A nanobody against a nuclear transport factor 2 family protein

The surface this binder covers is a stretch of beta strands bordered by helices and loops, where aromatic and aliphatic side chains lie among charged and polar ones. It belongs to a nuclear transport factor 2 family protein from Oscillospiraceae, and the sequence shown may be a single domain of that protein.

Target sequence: MHDILLAREKQFFVRVYTSDRSWLETVLHRDFLECGSSGRLFGREDTIQSLLALTGDRDITIYNYRCSALGPGCWLVNYMTGMGEDWYYRTSIWVGQAAPQLRFHQASRLVKRGMPTTY

Starting nanobody: QVQLQESGGGLVQPGGSLTLSCAASGYTSSIFKMGWFRQAPGKENEGVAAIIVSSGYATYADSVKGRFTISRDNAKDTVYLRMNSLKPEDTAIYYCASTDDNSLSDGIYDYWGQGTQVTVSS

Backbone model:
């Protein structure tokens, strides 16, 4: 599951996936909710529309990826993304045994400037 | 509380060039990403180019790659869209937009300019 969910997170950076509404409806749980780095909440349809509106692939590197089982069919994913001075801590919750769906995502802007050295 | 103002639109012949400007004011330190969108008559709004403010990382629609360049003035809260080799199909109202959010998708663009017309015709 560790490598499968890492690949799923990376698929959100690639327009061949994010431009496919059918794929988005398959991977996003019907009750999907996310909180953006500004503190704004987005429901499933909001997130689908914003992903469909992306202009191209995003060259985003995942740092310090961790995947932990929280119970049967429930995984906690954590990682960092960023560039230069602005860094974000990300949390994802995936649910489902055979075909995990993204249930929750949050990006939080890190208070310290620059790339974190540990975590 | 971000305000966006486009300028630089106009009439140009096929093969010509234009540069659009988008000046941001208000809480501009909160801006994560700025983008250019366009809407031709009877068509859906489409993304053209976007830039992450802090890094300068830019993305482009396939239809404009190699012809258009998005850039940011380091000293100003202003982004530019330099459009070269213009075609009649580039005729549209061009909108500047910004988002404060880094989310799964870089967020929803909440702030929009009023638009500037670009017409490519002989």
């Amino acid at each position: 599951m560790h490598d499968i969910l890492l690949a799923r997170e990376k698929q959100f950076f690639v327009r061949v996936y994010t431009s496919d509404r059918s794929w988005l409806e398959t991977v996003l749980h019907r009750d999907f909710l996310e909180c953006g780095s500004s503190g704004r909440l987005f429901g499933r349809e909001d997130t689908i529309q914003s992903l469909l509106a992306l202009t191209g692939d995003r060259d985003i590197t995942i740092y310090n990826y961790r995947c932990s089982a929280l119970g049967p069919g429930c995984w906690l994913v954590n990682y960092m993304t960023g560039m230069g001075e602005d860094w974000y801590y990300r949390t994802s919750i995936w649910v489902g045994q055979a075909a995990p769906q993204l249930r929750f995502h949050q990006a939080s802007r890190l208070v310290k400037r620059g790339m974190p050295t540990t975590y | 509380q971000v305000q966006l103002q486009e300028s630089g639109g106009g009439l140009v012949q096929p093969g010509g060039s234009l540069t659009l400007s988008c000046a941001a004011s208000g809480y501009t330190s909160s801006i994560f990403k700025m983008g250019w969108f366009r809407q031709a008559p009877g068509k859906e709004n489409e993304g053209v180019a976007a830039i992450i403010v802090s890094s300068g990382y830019a993305t482009y629609a396939d239809s404009v790659k190699g012809r258009f360049t998005i850039s940011r003035d380091n000293a100003k809260d202003t982004v530019y869209l330099r459009m070269n080799s213009l075609k009649p199909e580039d005729t549209a109202i061009y909108y500047c937009a910004s988002t404060d959010d880094n989310s799964l998708s870089d967020g929803i663009y909440d702030y929009w300019g009023q638009g500037t017309q670009v017409t490519v015709s002989s």

All structures and outcomes here are computed rather than measured, with the effect of each edit inferred from a predicted model of the complex. Residues are numbered sequentially along each chain, without an antibody numbering scheme.

In the starting model, the binder's CDR3 loop makes most of the contacts, while CDR1 and CDR2 reach target residues such as Tyr88, Met83 and Asp59. Each candidate is made from the best design so far, called the parent, and compared with it.

1. The takeaway for K33E is that predicted binding deteriorates. In the parent, Lys33 of CDR1 only grazes target Leu54, and the glutamate finds no lasting partner. In CDR3, Ser105 and Asp106 come to rest against Leu54, while Asp106 stops packing against target Arg58. Reversing a charge may disturb the neighboring loop, though so faint an original contact explains little. The parent is unchanged.

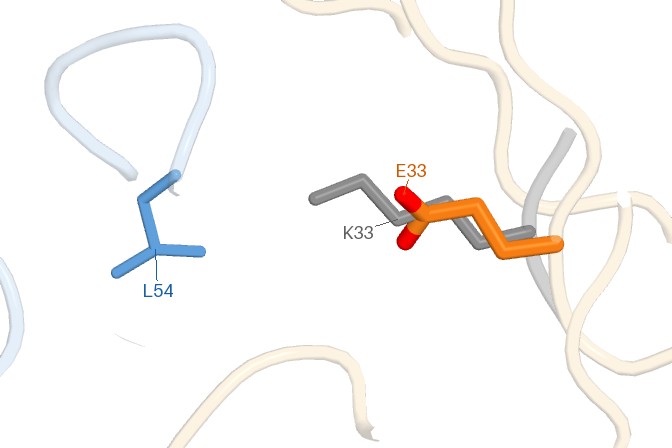
K33E is shown near target Leu54, with the old side chain in gray, the new one in orange and the target in blue. Throughout, dashed lines are the polar contacts of just the one model drawn; the text follows the consensus of the predictions, so the two can differ.

2. Where S30A is made, predicted affinity is preserved. Neither serine nor alanine at this CDR1 position keeps in contact with the target, so removing the hydroxyl presumably costs the interface nothing. With no gain either, the edit is not kept.

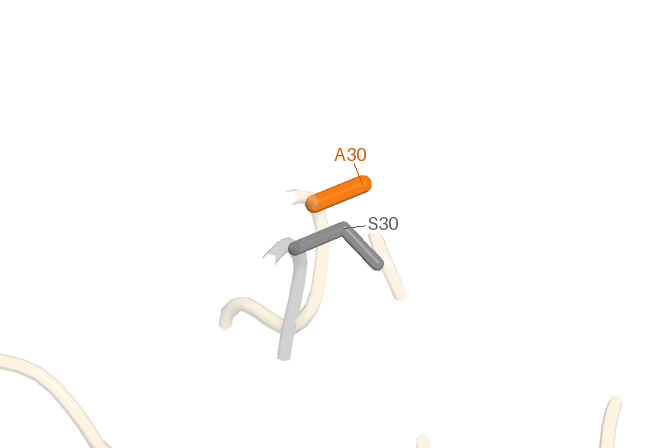
S30A is shown with no target residue near enough to be drawn.

3. In terms of binding the target, S30D/N102H is predicted to make the binder superior to the parent. Asp30, like the serine, has no steady partner. In CDR3, His102 retains the asparagine's backbone hydrogen bonds to target Ser37, its hydrogen bond to Arg90 and its packing on Tyr88, and it also reaches Met83. Elsewhere, binder Ile52 meets Met83, Ser103 hydrogen-bonds to target Glu34, and Leu104 touches target Phe32. Binder Tyr57 loses its bond to the backbone of target Asp59, and Asp106 its packing on Arg58. A ring that offers both hydrogen bonding and a flat packing face is a plausible source of the gain, but neither edit is tested alone. Both are carried forward in the new parent.

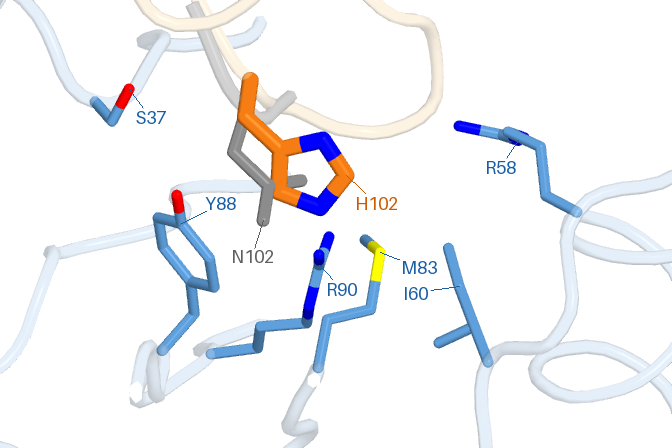
N102H is shown with target Ser37, Arg58, Ile60, Met83, Tyr88 and Arg90.

4. The S103D variant is predicted to bind far less tightly than the parent. Ser103 of CDR3 hydrogen-bonds to target Glu34 and, through its backbone, to Arg90. With aspartate, the model cannot place the binder reliably, so there are no new contacts to read. A larger, negatively charged group beside Glu34 would plausibly bring both crowding and repulsion. Serine stays.

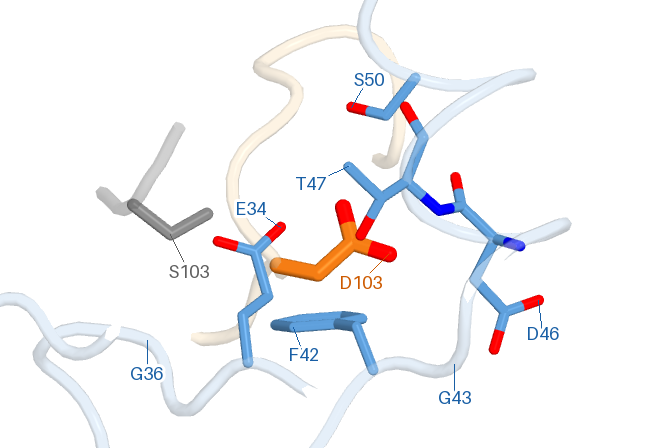
S103D is laid onto the parent's pose, with target residues including Glu34, Gly36, Phe42 and Thr47.

5. For the S103T variant, predicted affinity declines sharply. Threonine retains a hydroxyl that could in principle bond to target Glu34, yet no dependable binding pose emerges. Since this edit adds only a methyl group, charge cannot be the whole problem at position 103, and a shortage of room is the likelier common cause. The edit is dropped.

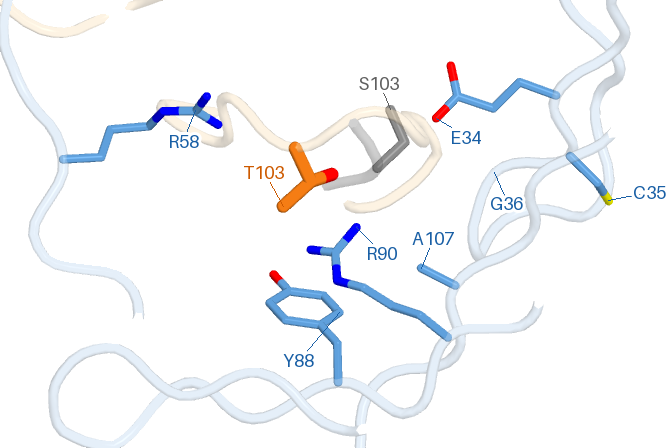
S103T is shown with target residues including Glu34, Cys35, Gly36 and Arg90.

6. With G107T, the takeaway is that predicted binding deteriorates badly. The backbone of Gly107 in CDR3 hydrogen-bonds to Ser50 in a target helix, whereas the threonine variant has no trustworthy pose. Glycine permits close approach and backbone angles that a branched residue resists, and either property may matter here. The parent keeps its glycine.

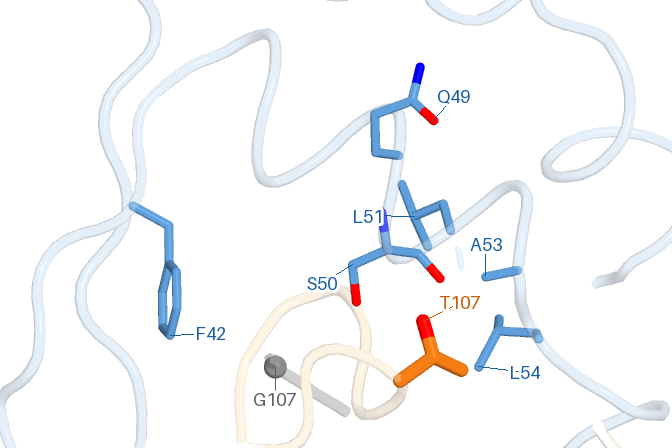
G107T is laid onto the parent's pose, with target residues including Phe42, Ser50, Leu51 and Leu54.

7. Where H102A is made, predicted affinity falls steeply. Alanine could still supply the backbone bonds to target Ser37, but it has no ring to lay against Met83 and Tyr88 and no polar side chain to offer Arg90. The resulting pose is too uncertain to interpret, which suggests that backbone pairing alone is not enough. Histidine stays.

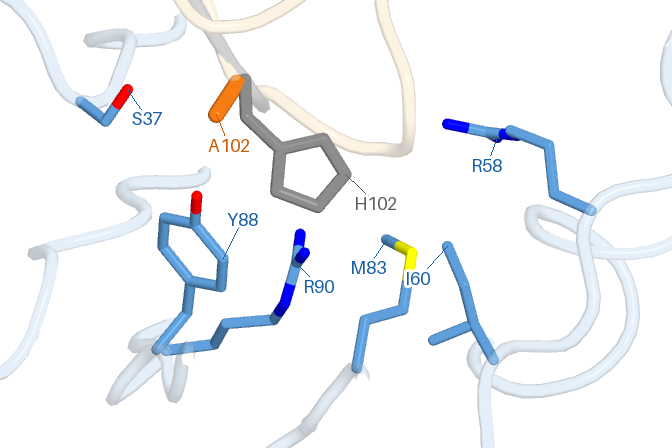
H102A is laid onto the parent's pose, with target residues including Ser37, Met83, Tyr88 and Arg90.

8. As a binder of this target, H102Y is predicted to be far inferior to the parent. Tyrosine keeps the hydrogen bonds to target Ser37 and Arg90 and packs on Tyr88 and Arg90, but gives up Met83, which binder Tyr57 now touches. Along CDR3, Ser103 loses its bond to target Glu34, Leu104 its contact with target Phe32, and Gly107 its bond to Ser50. The longer ring may unseat the rest of the loop. Taken with asparagine and alanine, this points to a site suited to a medium-sized polar residue. The edit is not kept.

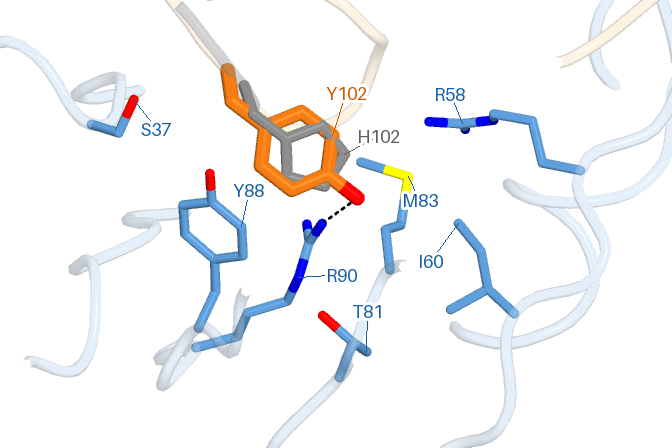
H102Y is shown with target residues including Ser37, Thr81, Met83, Tyr88 and Arg90.

9. The F32M/T59S variant is expected to bind much less tightly than the parent. Binder Phe32 in CDR1 rests on target Met83, while the methionine only brushes Tyr88 and Arg109. In CDR2, Thr59 packs on target Gly56, and the serine instead hydrogen-bonds to Thr55. Binder Asp101 gains a bond to Ser37, but CDR3 loses the bonds from Ser103 to Glu34 and from Gly107 to Ser50, along with the packing of Ile108 on target Asp46. Both edits remove nonpolar packing, which may loosen the fit, but their effects cannot be separated. Neither is retained.

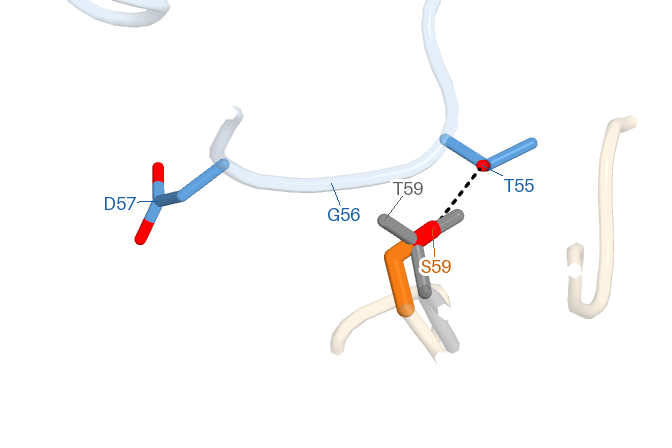
T59S is shown with target Thr55, Gly56 and Asp57.

10. For S103W, the computed affinity declines drastically. A bulky indole replaces the small hydroxyl that bonds to target Glu34, and the model settles on no credible arrangement. Aspartate, threonine and tryptophan differ greatly in chemistry but are all larger than serine, which strengthens the inference that space is tight. The parent stands.

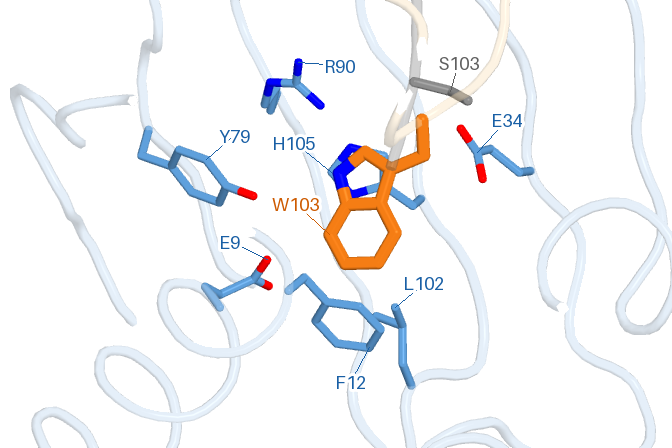
S103W is shown with target residues including Glu9, Phe12, Glu34, Tyr79 and His105.

11. The takeaway for D110E is that predicted binding holds steady. Aspartate and glutamate at this CDR3 position both form a salt bridge with target Arg40. The long, flexible arginine can presumably accommodate the extra methylene, so the length of the acid matters little. Asp110 remains.

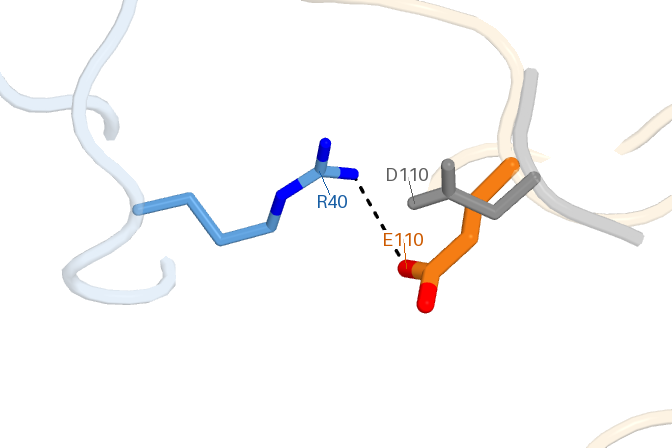
D110E is shown with target Arg40.

12. Where S55K/D106P is introduced, modelled affinity drops a long way. Ser55 of CDR2 lies lightly against target Met83, and the lysine has no stable contact. Asp106 of CDR3 packs on target Leu54 and forms a salt bridge with Arg58, whereas proline packs on Phe13 and Arg58 with no charge to offer. The binder shifts, losing the contact of Ile52 with Met83, the bond from Ser54 to target Asp86, and the backbone pairing of His102 with Ser37. Removing a salt bridge while stiffening the loop could account for this, but the lysine may also contribute. Both edits are dropped.

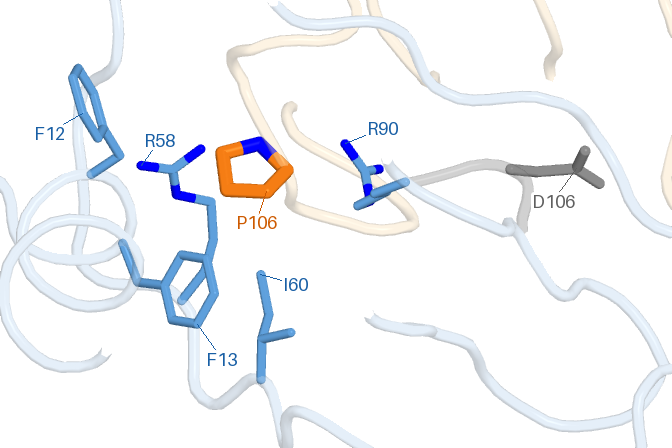
D106P is shown with the parent laid onto the new pose, beside target Phe12, Phe13, Arg58, Ile60 and Arg90.

13. In terms of predicted binding, S55K/Y57R leaves the binder far inferior to the parent. These CDR2 edits replace the light touch of Ser55 on target Met83 and the packing of Tyr57 on target Asp59 with long, positively charged side chains. Acidic target residues lie nearby, but so does Arg58, and no reliable pose is found. S55K is shared with the previous candidate, which makes it suspect, although it is never tested alone. The parent is unchanged.

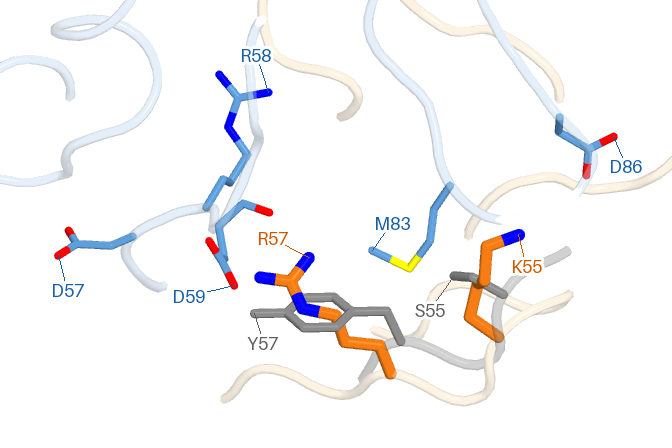
S55K/Y57R is shown with target Asp57, Arg58, Asp59, Met83 and Asp86.

14. The I108L variant is predicted to bind more tightly than the parent. Both isomers pack on target Phe42 and Asp46, so the differences lie elsewhere in CDR3. Ser105 gains a hydrogen bond to target Glu34 and packs on Thr47 in place of Ser50, while the backbone of Asp106 bonds to Ser50. Leu104 loses its contact with target Phe32. Moving the side-chain branch away from the backbone may let the loop settle into better hydrogen bonding. This candidate becomes the parent.

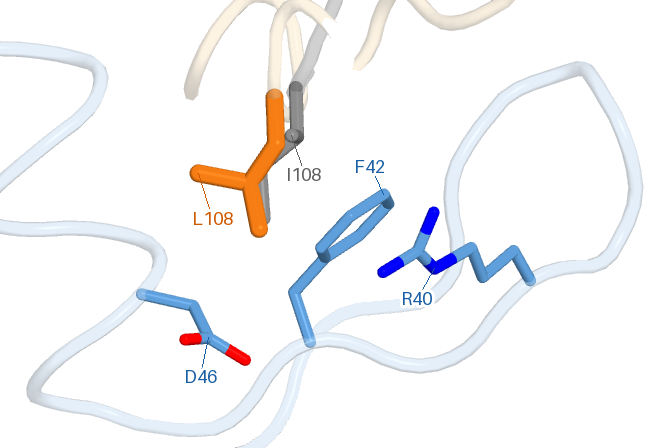
I108L is shown with target Arg40, Phe42 and Asp46.

15. For the L104I variant, predicted affinity improves. Leu104 of CDR3 packs on target Phe12 and His105, with backbone hydrogen bonds to Glu34 and Arg58. Isoleucine keeps all of these and extends the packing to target Phe13, Phe32 and Glu34. Its shape appears to fit this largely aromatic pocket better at the same size. The preceding candidate makes the opposite swap, so the better isomer depends on the site. The edit is carried forward.

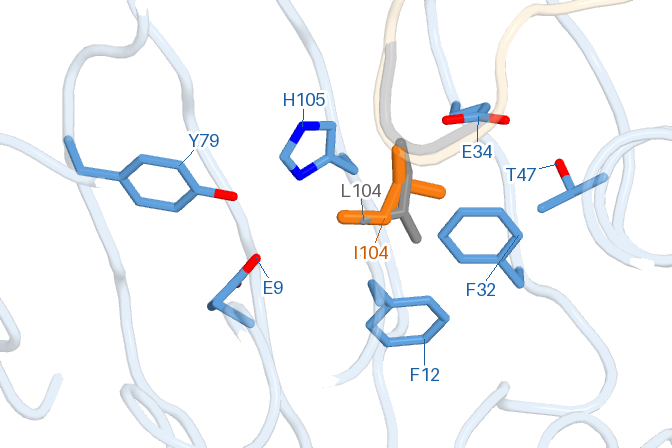
L104I is shown with target residues including Phe12, Phe32, Glu34 and His105.

The best design overall carries S30D/N102H/L104I/I108L. It is predicted to bind far better than the starting nanobody, and its interface is modelled with confidence.

Final sequence: QVQLQESGGGLVQPGGSLTLSCAASGYTSDIFKMGWFRQAPGKENEGVAAIIVSSGYATYADSVKGRFTISRDNAKDTVYLRMNSLKPEDTAIYYCASTDDHSISDGLYDYWGQGTQVTVSS

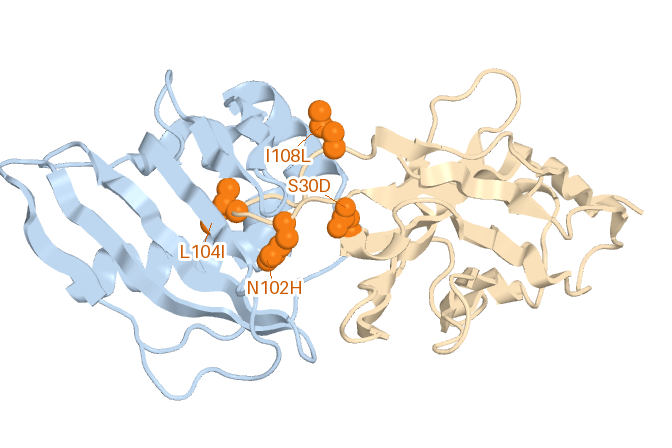
The final complex is shown with the target in pale blue, the binder in pale orange and the side chains that differ from the start as orange spheres.

For this target, the predictions favor a closely fitted CDR3. Binder Asp101 hydrogen-bonds to the target's Ser37 and Ser38 loop. Position 102 does best with a medium-sized polar residue such as histidine, which meets target Met83, Tyr88 and Arg90. Position 103 calls for serine beside target Glu34, which binder Ser105 also engages, and position 107 for glycine against target Ser50. Isoleucine is preferred at 104, among the target's aromatic rings, and leucine at 108, against target Phe42. Acids at 106 and 110 pair with target Arg58 and Arg40, with either aspartate or glutamate serving at 110. Around this core, binder Phe32 and Ile52 cover target Met83, and Tyr57 and Thr59 lie along the target loop from Thr55 to Asp59.

The predictions argue against enlarging positions 103 or 107, putting a much smaller or larger residue at 102, or reversing the charge at 33. They also disfavor F32M/T59S, S55K/D106P and S55K/Y57R, though only as pairs. The changes they favor at the interface are modest adjustments of shape that preserve CDR3's hydrogen bonds.